# Designing a nanobody against a gamma-glutamylcyclotransferase AIG2-like protein

The target is a gamma-glutamylcyclotransferase AIG2-like domain-containing protein from Cyanophyceae.

Target sequence: MLKVFVYGTLQPGEANFPRYCAPYHPHIEKAFIPGKLYQLPVGYPALTPEPGWVEGCLLRFRDPNVLGKLDVLEDYQPGRSPSLNEYQRRQAPVYTETKTLLTEAWVYGMTPEKVAQLGGTPFSGSRWTANQNFSNF

Starting nanobody, numbered sequentially along the chain: EVQLVESGGGLVKPGGSLRLSCAASGFPLSERRMFWFRQAPGKEREFVSAILEGNRLQYADSVKGRFTISRDNAKNSLYLQMNSLRAEDTAVYYCVTKRGNHRLGPKYWGQGTLVTVSS

This is the structural model for those sequences.
Amino acid sequence: MLKVFVYGTLQPGEANFPRYCAPYHPHIEKAFIPGKLYQLPVGYPALTPEPGWVEGCLLRFRDPNVLGKLDVLEDYQPGRSPSLNEYQRRQAPVYTETKTLLTEAWVYGMTPEKVAQLGGTPFSGSRWTANQNFSNF
Amino acid sequence: EVQLVESGGGLVKPGGSLRLSCAASGFPLSERRMFWFRQAPGKEREFVSAILEGNRLQYADSVKGRFTISRDNAKNSLYLQMNSLRAEDTAVYYCVTKRGNHRLGPKYWGQGTLVTVSS
Repeated sequence: MLKVFVYGTLQPGEANFPRYCAPYHPHIEKAFIPGKLYQLPVGYPALTPEPGWVEGCLLRFRDPNVLGKLDVLEDYQPGRSPSLNEYQRRQAPVYTETKTLLTEAWVYGMTPEKVAQLGGTPFSGSRWTANQNFSNF
Repeated sequence: EVQLVESGGGLVKPGGSLRLSCAASGFPLSERRMFWFRQAPGKEREFVSAILEGNRLQYADSVKGRFTISRDNAKNSLYLQMNSLRAEDTAVYYCVTKRGNHRLGPKYWGQGTLVTVSS
């Protein structure tokens, strides 16, 4: 059983879920992870391990080969220099809304340094959605 | 078919100004997020400025107040006015666009234009 925590475009109802997740019929559960959300000007979010609390979804896949397909989407290559990967993949604990440990899952995140290099700005909510205006200013 | 061609780089003294241009072809520039990135020698590419949806402008902290991004939709061109230039602004500057908000959509980079800020 492959477990992936998603907080951006791979969430149900977001742009990449229908193509990259839905065909594999994952079990979907609301979940939370420690970390801080950023909005990138290129249009998708980033998660850092900085203090904070982020809502997303825990996806459970029967087919472990889905991980390799998600790596392609996230432009992550194991063994490549970390500076060449936009996202890094790591195992992290994920929680219920009441902060009870659910499991460990894979997550694609960034360092704060990479977020700065890409022009990321702190996201004001705990749950990302694609139609967030960059607006405010 | 998407092409981005930067121009306007050169050698300038500290405190000087330059205006970079990026001619876009193969797509209407008005319909895309447009970016300037730069890469200094030995460093990673870094964000400089963007025009986002609704003509929202964003700048890296290191250039705020000194650089101004703009576009001319009739000429399908993007501009970066760089004032009060400093040695640390020395870099190759790239015009960048991306199709949509999807990660897998290709990023299109121009060839770059070199800006050298030196006495």

All structures and binding outcomes here are computed predictions, and none has been measured.

## Round 1

What happens if R103K exchanges one positive side chain for another in the binder's CDR3?

Result: The mutation is expected to help and becomes the current lead. Lys103 keeps arginine's salt bridge to target Glu74 and adds packing against Leu73, but gives up the hydrogen bonds and the bridge to Glu86. The slimmer lysine may fit this partly hydrophobic patch more easily.

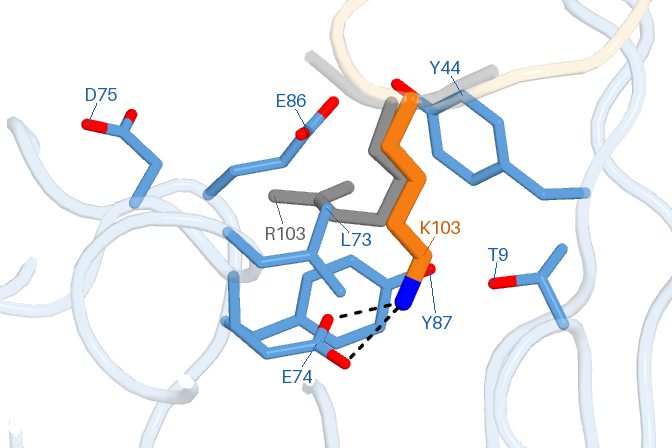
R103K, with the old side chain gray, the new one orange, and target residues including Tyr44, Leu73 and Glu74 blue. Each close-up shows one of several predicted models, with close polar atoms joined by dashes; the description keeps to bonds found in a majority of the models.

## Round 2

How does R33W+L52Y+H102Y+L104P fare, changing all three CDRs?

Result: The set is expected to help and is carried forward. Binder Trp33 lies against target Val42, Gly43 and Phe134, while Tyr52 adds a hydrogen bond to the target's Pro41 backbone. Where histidine made little contact, Tyr102 meets target Gly43, Ala130 and Phe134. Pro104 extends leucine's contact with target Leu73 to Tyr44 and Tyr87. The rings plausibly bury more surface, but the pose also shifts, and no single mutation can take the credit.

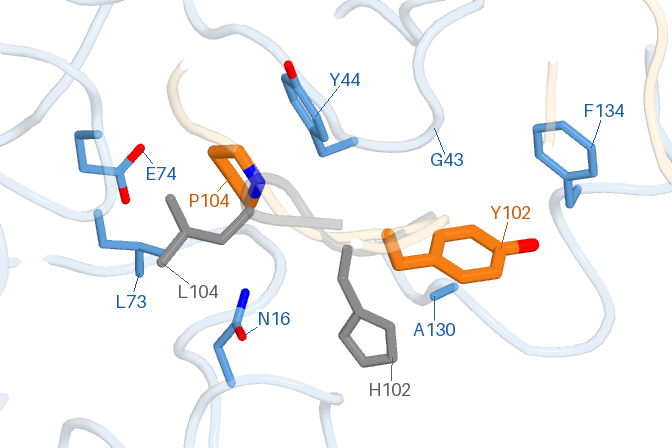
H102Y+L104P beside target Gly43, Tyr44, Leu73, Ala130 and Phe134.

## Round 3

What about Y52F+N101S+Y102W+P104A, in CDR2 and CDR3?

Result: This is expected to hurt badly, so the current lead stays. No reliable pose emerges, leaving no new contacts to inspect. Removing the binder's Tyr52 hydroxyl or rigid Pro104 ring could matter, but the four effects cannot be separated.

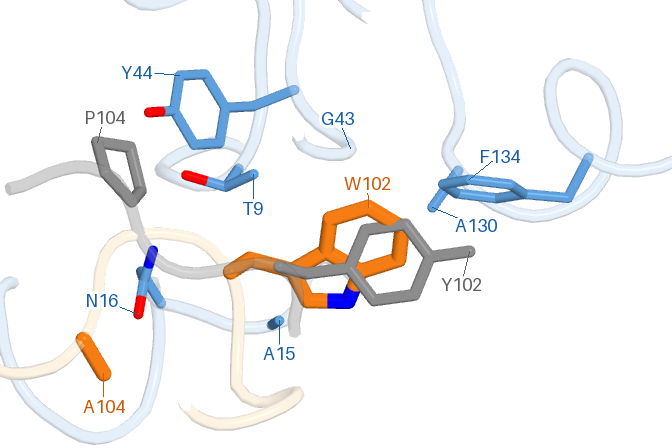
Y102W+P104A with target Ala15, Gly43, Tyr44 and Phe134.

## Round 4

Suppose G100E puts an acid into CDR3: what follows?

Result: It is expected to hurt greatly and is dropped. Neither residue makes a lasting target contact, and binder Tyr102 loses its packing against target Ala130. Replacing the flexible glycine may disturb the loop in this sequence, though the contacts hardly explain so large a cost.

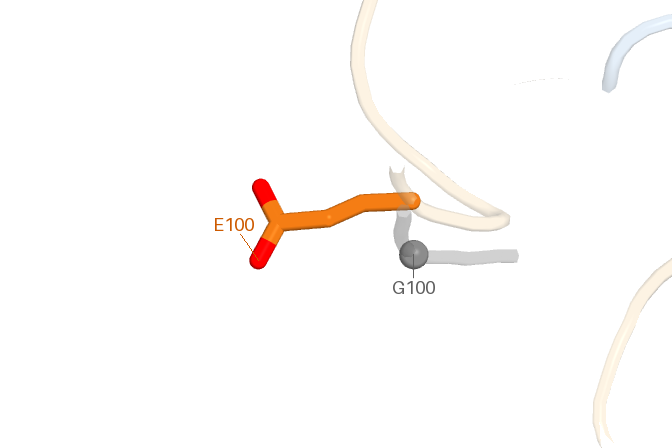
G100E, with no target residue near enough to draw.

## Round 5

What does K107Y do near the end of CDR3?

Result: The tyrosine is expected to hurt, and lysine stays. Both touch target Val42, but Tyr107 trades the salt bridge with target Glu86 for hydrogen bonds to Glu86 and Tyr44. Binder Glu46 also leaves target Gln117. The bulky ring may be awkward to accommodate despite its new bonds.

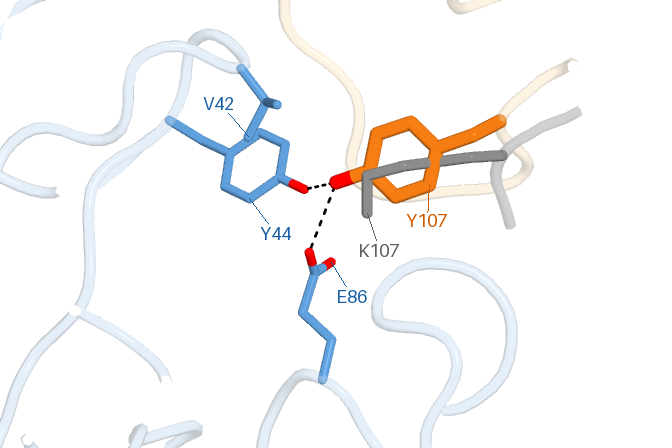
K107Y beside target Val42, Tyr44 and Glu86.

## Round 6

And if K98Q removes a charge at the base of CDR3?

Result: This mutation is expected to help and joins the current lead. Like lysine, Gln98 rests against target Val42 and hydrogen-bonds to its backbone, so the contacts do not explain the gain. Perhaps a neutral amide does the same job while shedding its water more easily.

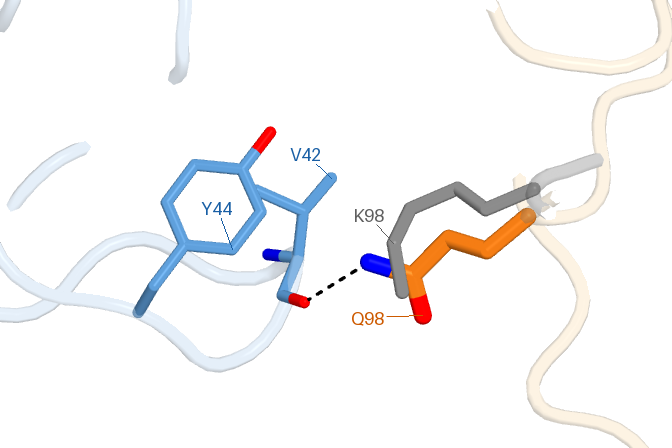
K98Q next to target Val42 and Tyr44.

## Round 7

Where does Y52G+L57M+Q98L+P106R, spanning CDR2 and CDR3, take the design?

Result: The combination is expected to hurt severely and is discarded. Binder positions 52 and 98 lose their hydrogen bonds to the backbone of target Pro41 and Val42. Arg106 lacks proline's contact with target Asp75, and Met57 only grazes target Phe137. Weakened anchoring on the target's Pro41 loop is a plausible cause.

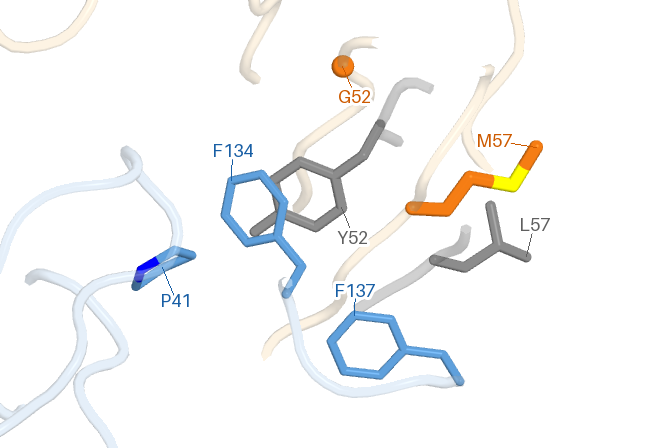
Y52G+L57M near target Pro41, Phe134 and Phe137.

## Round 8

How does Q58L, a hydrophobic substitution in CDR2, compare with the current lead?

Result: Leucine is expected to hurt, so glutamine remains. Either residue touches target Pro41, but binder Glu46 and Gln98 lose their packing against target Gln117 and Val42, respectively. The cost may therefore be indirect.

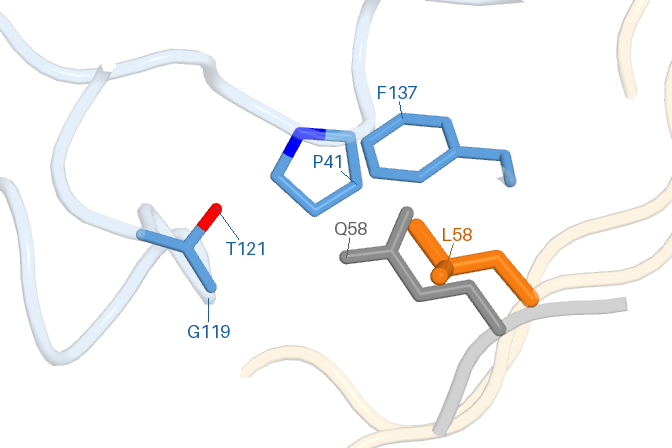
Q58L with target Pro41, Gly119, Thr121 and Phe137.

## Round 9

What comes of replacing two of the binder's loop tyrosines with Y52R+Y102W?

Result: The pair is expected to hurt a great deal and is not kept. Arg52 still hydrogen-bonds to target Pro41 but loses the ring's packing there and on Phe134. Trp102 adds contacts with target Trp128 and Phe134. Meanwhile, binder Phe35 leaves target Pro41, and binder Phe47 loses its backbone hydrogen bond with target Gln117. The extra local contact apparently cannot offset the wider losses.

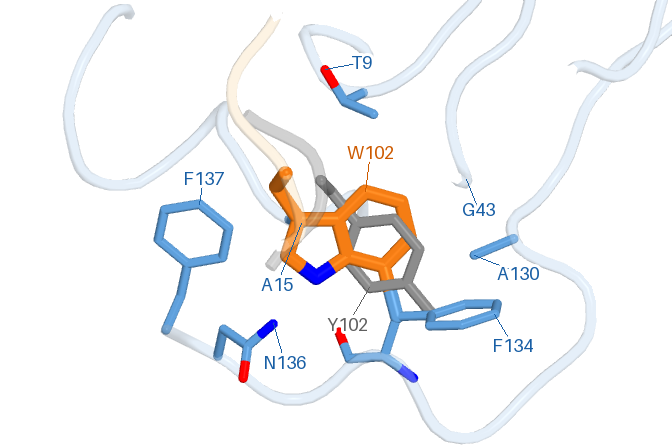
Y102W among target Thr9, Ala15, Gly43, Ala130 and Phe134.

## Round 10

What would you predict for F35S+R56N+L57W+Y102F, across the three CDRs?

Result: It is expected to hurt heavily, and the current lead stands. The binder cannot be placed with confidence. Its positions 56 and 57 had little contact to lose, whereas Phe35 covered target Pro41 and Val42. That makes the small, polar serine a suspect, though an unproven one.

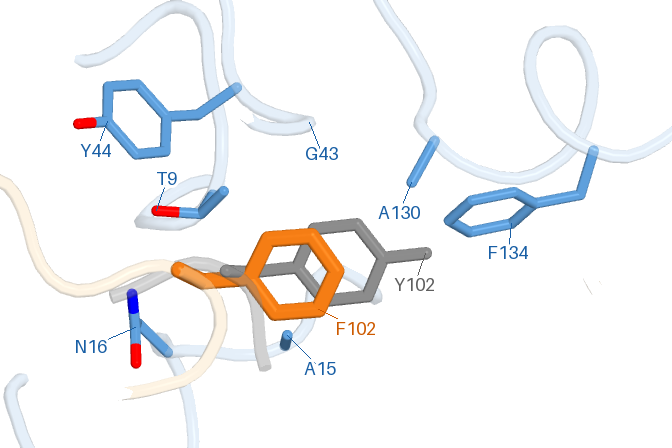
Y102F with target Thr9, Ala15, Asn16 and Gly43.

## Round 11

What does G100E do in CDR3 of the current lead?

Result: This time it is expected to help, and it is adopted. Glu100 forms a salt bridge with target Arg19, where glycine had no stable contact. The only sequence difference from round 4 is K98Q, which may let the loop present the acid to the target. A mutation's value can depend on its neighbours.

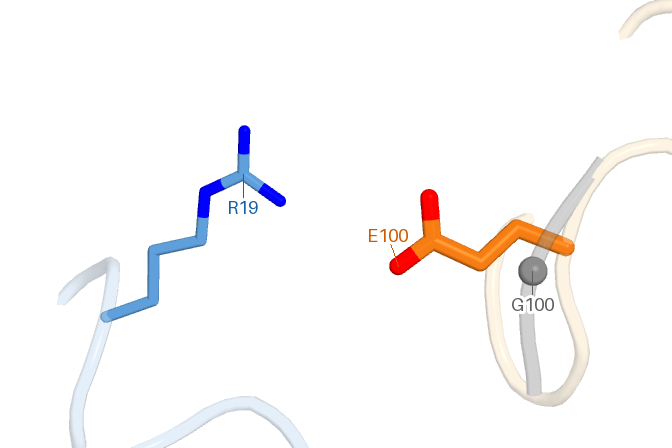
G100E beside target Arg19.

## Round 12

How does CDR3 respond to G105N+P106S?

Result: Together they are expected to help, and both are kept. Gly105 had a backbone hydrogen bond to target Glu86; Asn105 instead nestles against target Val72 and Leu73 and hydrogen-bonds to the backbone of each. Binder Pro104 now touches target Glu86. Ser106 has no lasting contact, but removing proline may let the loop adjust, so either mutation could contribute.

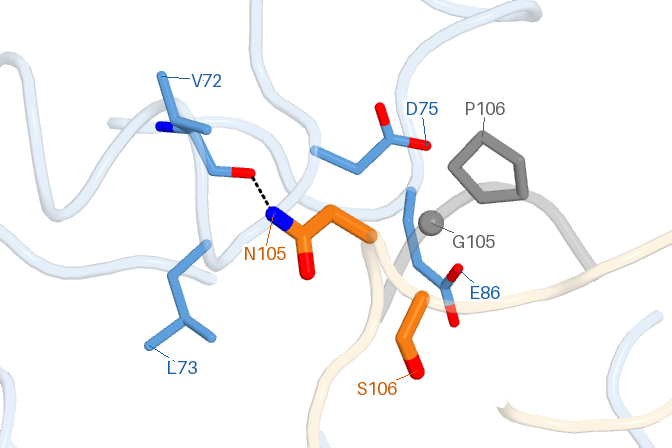
G105N+P106S near target Val72, Leu73, Asp75 and Glu86.

## Round 13

What if K107N shortens and neutralizes this CDR3 side chain?

Result: It is expected to make little difference, and Lys107 is retained. Asparagine gives up contacts with target Val42, Tyr44 and Glu86, including the salt bridge. Binder Asn105 gains hydrogen bonds to target Asp75 and the Leu84 backbone, which may compensate. The bridge thus seems dispensable here.

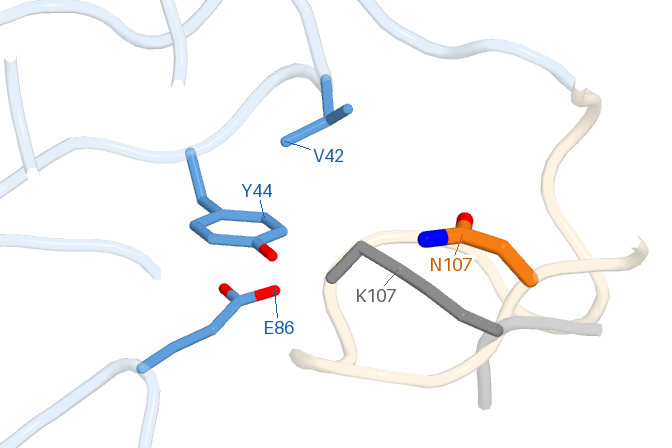
K107N with target Val42, Tyr44 and Glu86.

## Round 14

What is the effect of Y52M+Y102H, in CDR2 and CDR3?

Result: These mutations are expected to hurt sharply and are set aside. Met52 only brushes target Pro41, without tyrosine's hydrogen bond. His102 gains a hydrogen bond to the target's Gly43 backbone but no longer packs against Thr9, Gly43 or Ala130. Reduced coverage at either site could account for the loss.

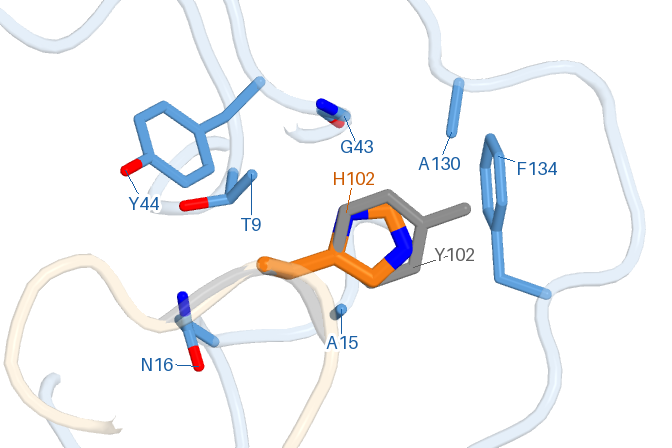
Y102H among target Thr9, Ala15, Asn16, Gly43 and Ala130.

## Round 15

How does F35V+K103G, in CDR1 and CDR3, turn out?

Result: It is expected to hurt badly, leaving the current lead unchanged. Val35 reaches target Pro41 but not Val42, and Gly103 cannot reproduce lysine's packing against target Asn16, Tyr20 and Leu73. Removing a positive charge near target Arg19 seems too little to repay the lost contact.

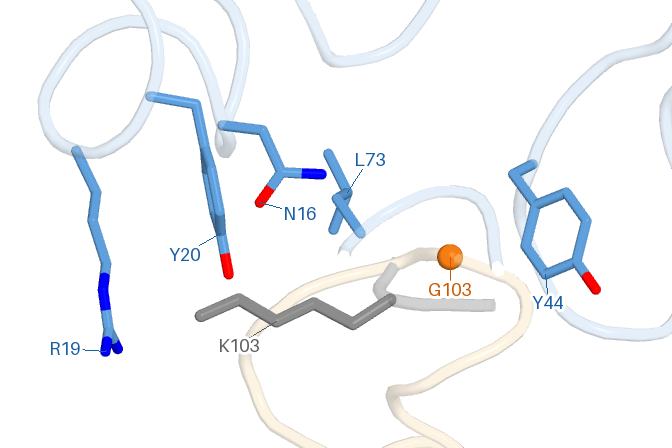
K103G near target Asn16, Arg19, Tyr20 and Leu73.

## Round 16

And what of F35P alone, in CDR1?

Result: Proline is expected to hurt greatly, so Phe35 stays. Pro35 touches target Pro41 but loses Val42, and binder Tyr52 loses its hydrogen bond to target Pro41, as in round 15. Binder Glu44 and Glu46 also leave target Gln117. The phenyl ring probably helps seat the surrounding interface, although proline may also distort the backbone.

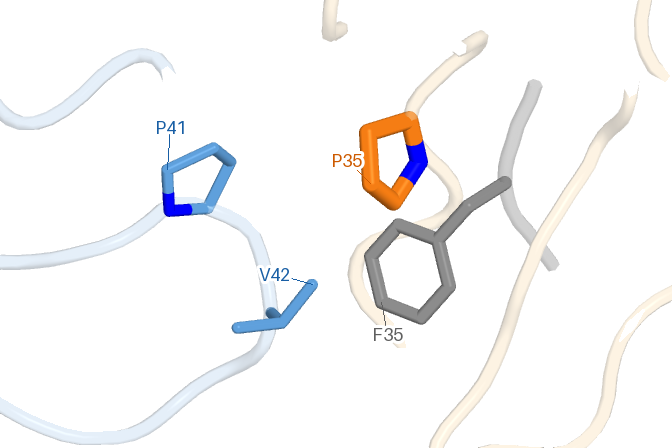
F35P beside target Pro41 and Val42.

## What does this target want from a binder?

The best design overall comes from round 12: EVQLVESGGGLVKPGGSLRLSCAASGFPLSERWMFWFRQAPGKEREFVSAIYEGNRLQYADSVKGRFTISRDNAKNSLYLQMNSLRAEDTAVYYCVTQRENYKPNSKYWGQGTLVTVSS

It carries R33W+L52Y+K98Q+G100E+H102Y+R103K+L104P+G105N+P106S. Together these are expected to help greatly relative to the start, and the interface is predicted with confidence.

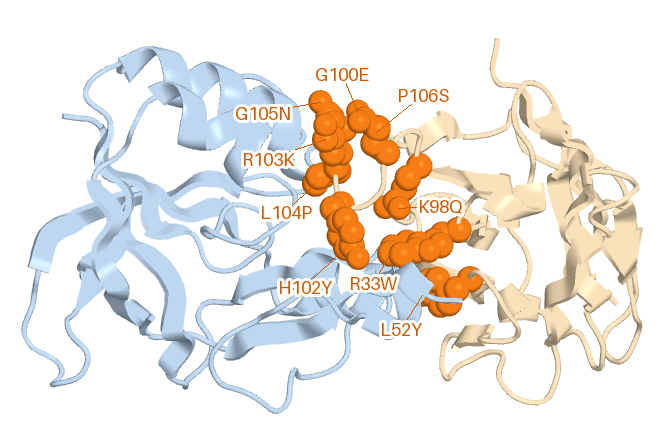
The final complex, with the target pale blue, the binder pale orange, and side chains that differ from the start as orange spheres.

The predictions favor aromatic residues around the target's Pro41–Gly43 loop and nearby Phe134, supplied by binder Trp33, Phe35 and Tyr52 and framework Phe37 and Phe47. Of these, only Phe35 is tested alone. Along the same loop, glutamine is preferred to leucine at binder position 58 and to lysine at 98.

In the rest of CDR3, they favor Glu100 opposite target Arg19 when Gln98 is present, Tyr102 against target Thr9, Ala15 and Ala130, and Lys103, Pro104 and Asn105 around target Leu73. Support for binder positions 102, 104 and 105 comes only from combined mutations. Position 107 accepts lysine or asparagine, while tyrosine is disfavored.

The predictions argue against shrinking binder Phe35 or replacing Tyr52 and Tyr102, since every design that does so fares far worse. They also caution against adding bulk for extra contacts when existing packing and hydrogen bonds to the target's backbone are lost in exchange.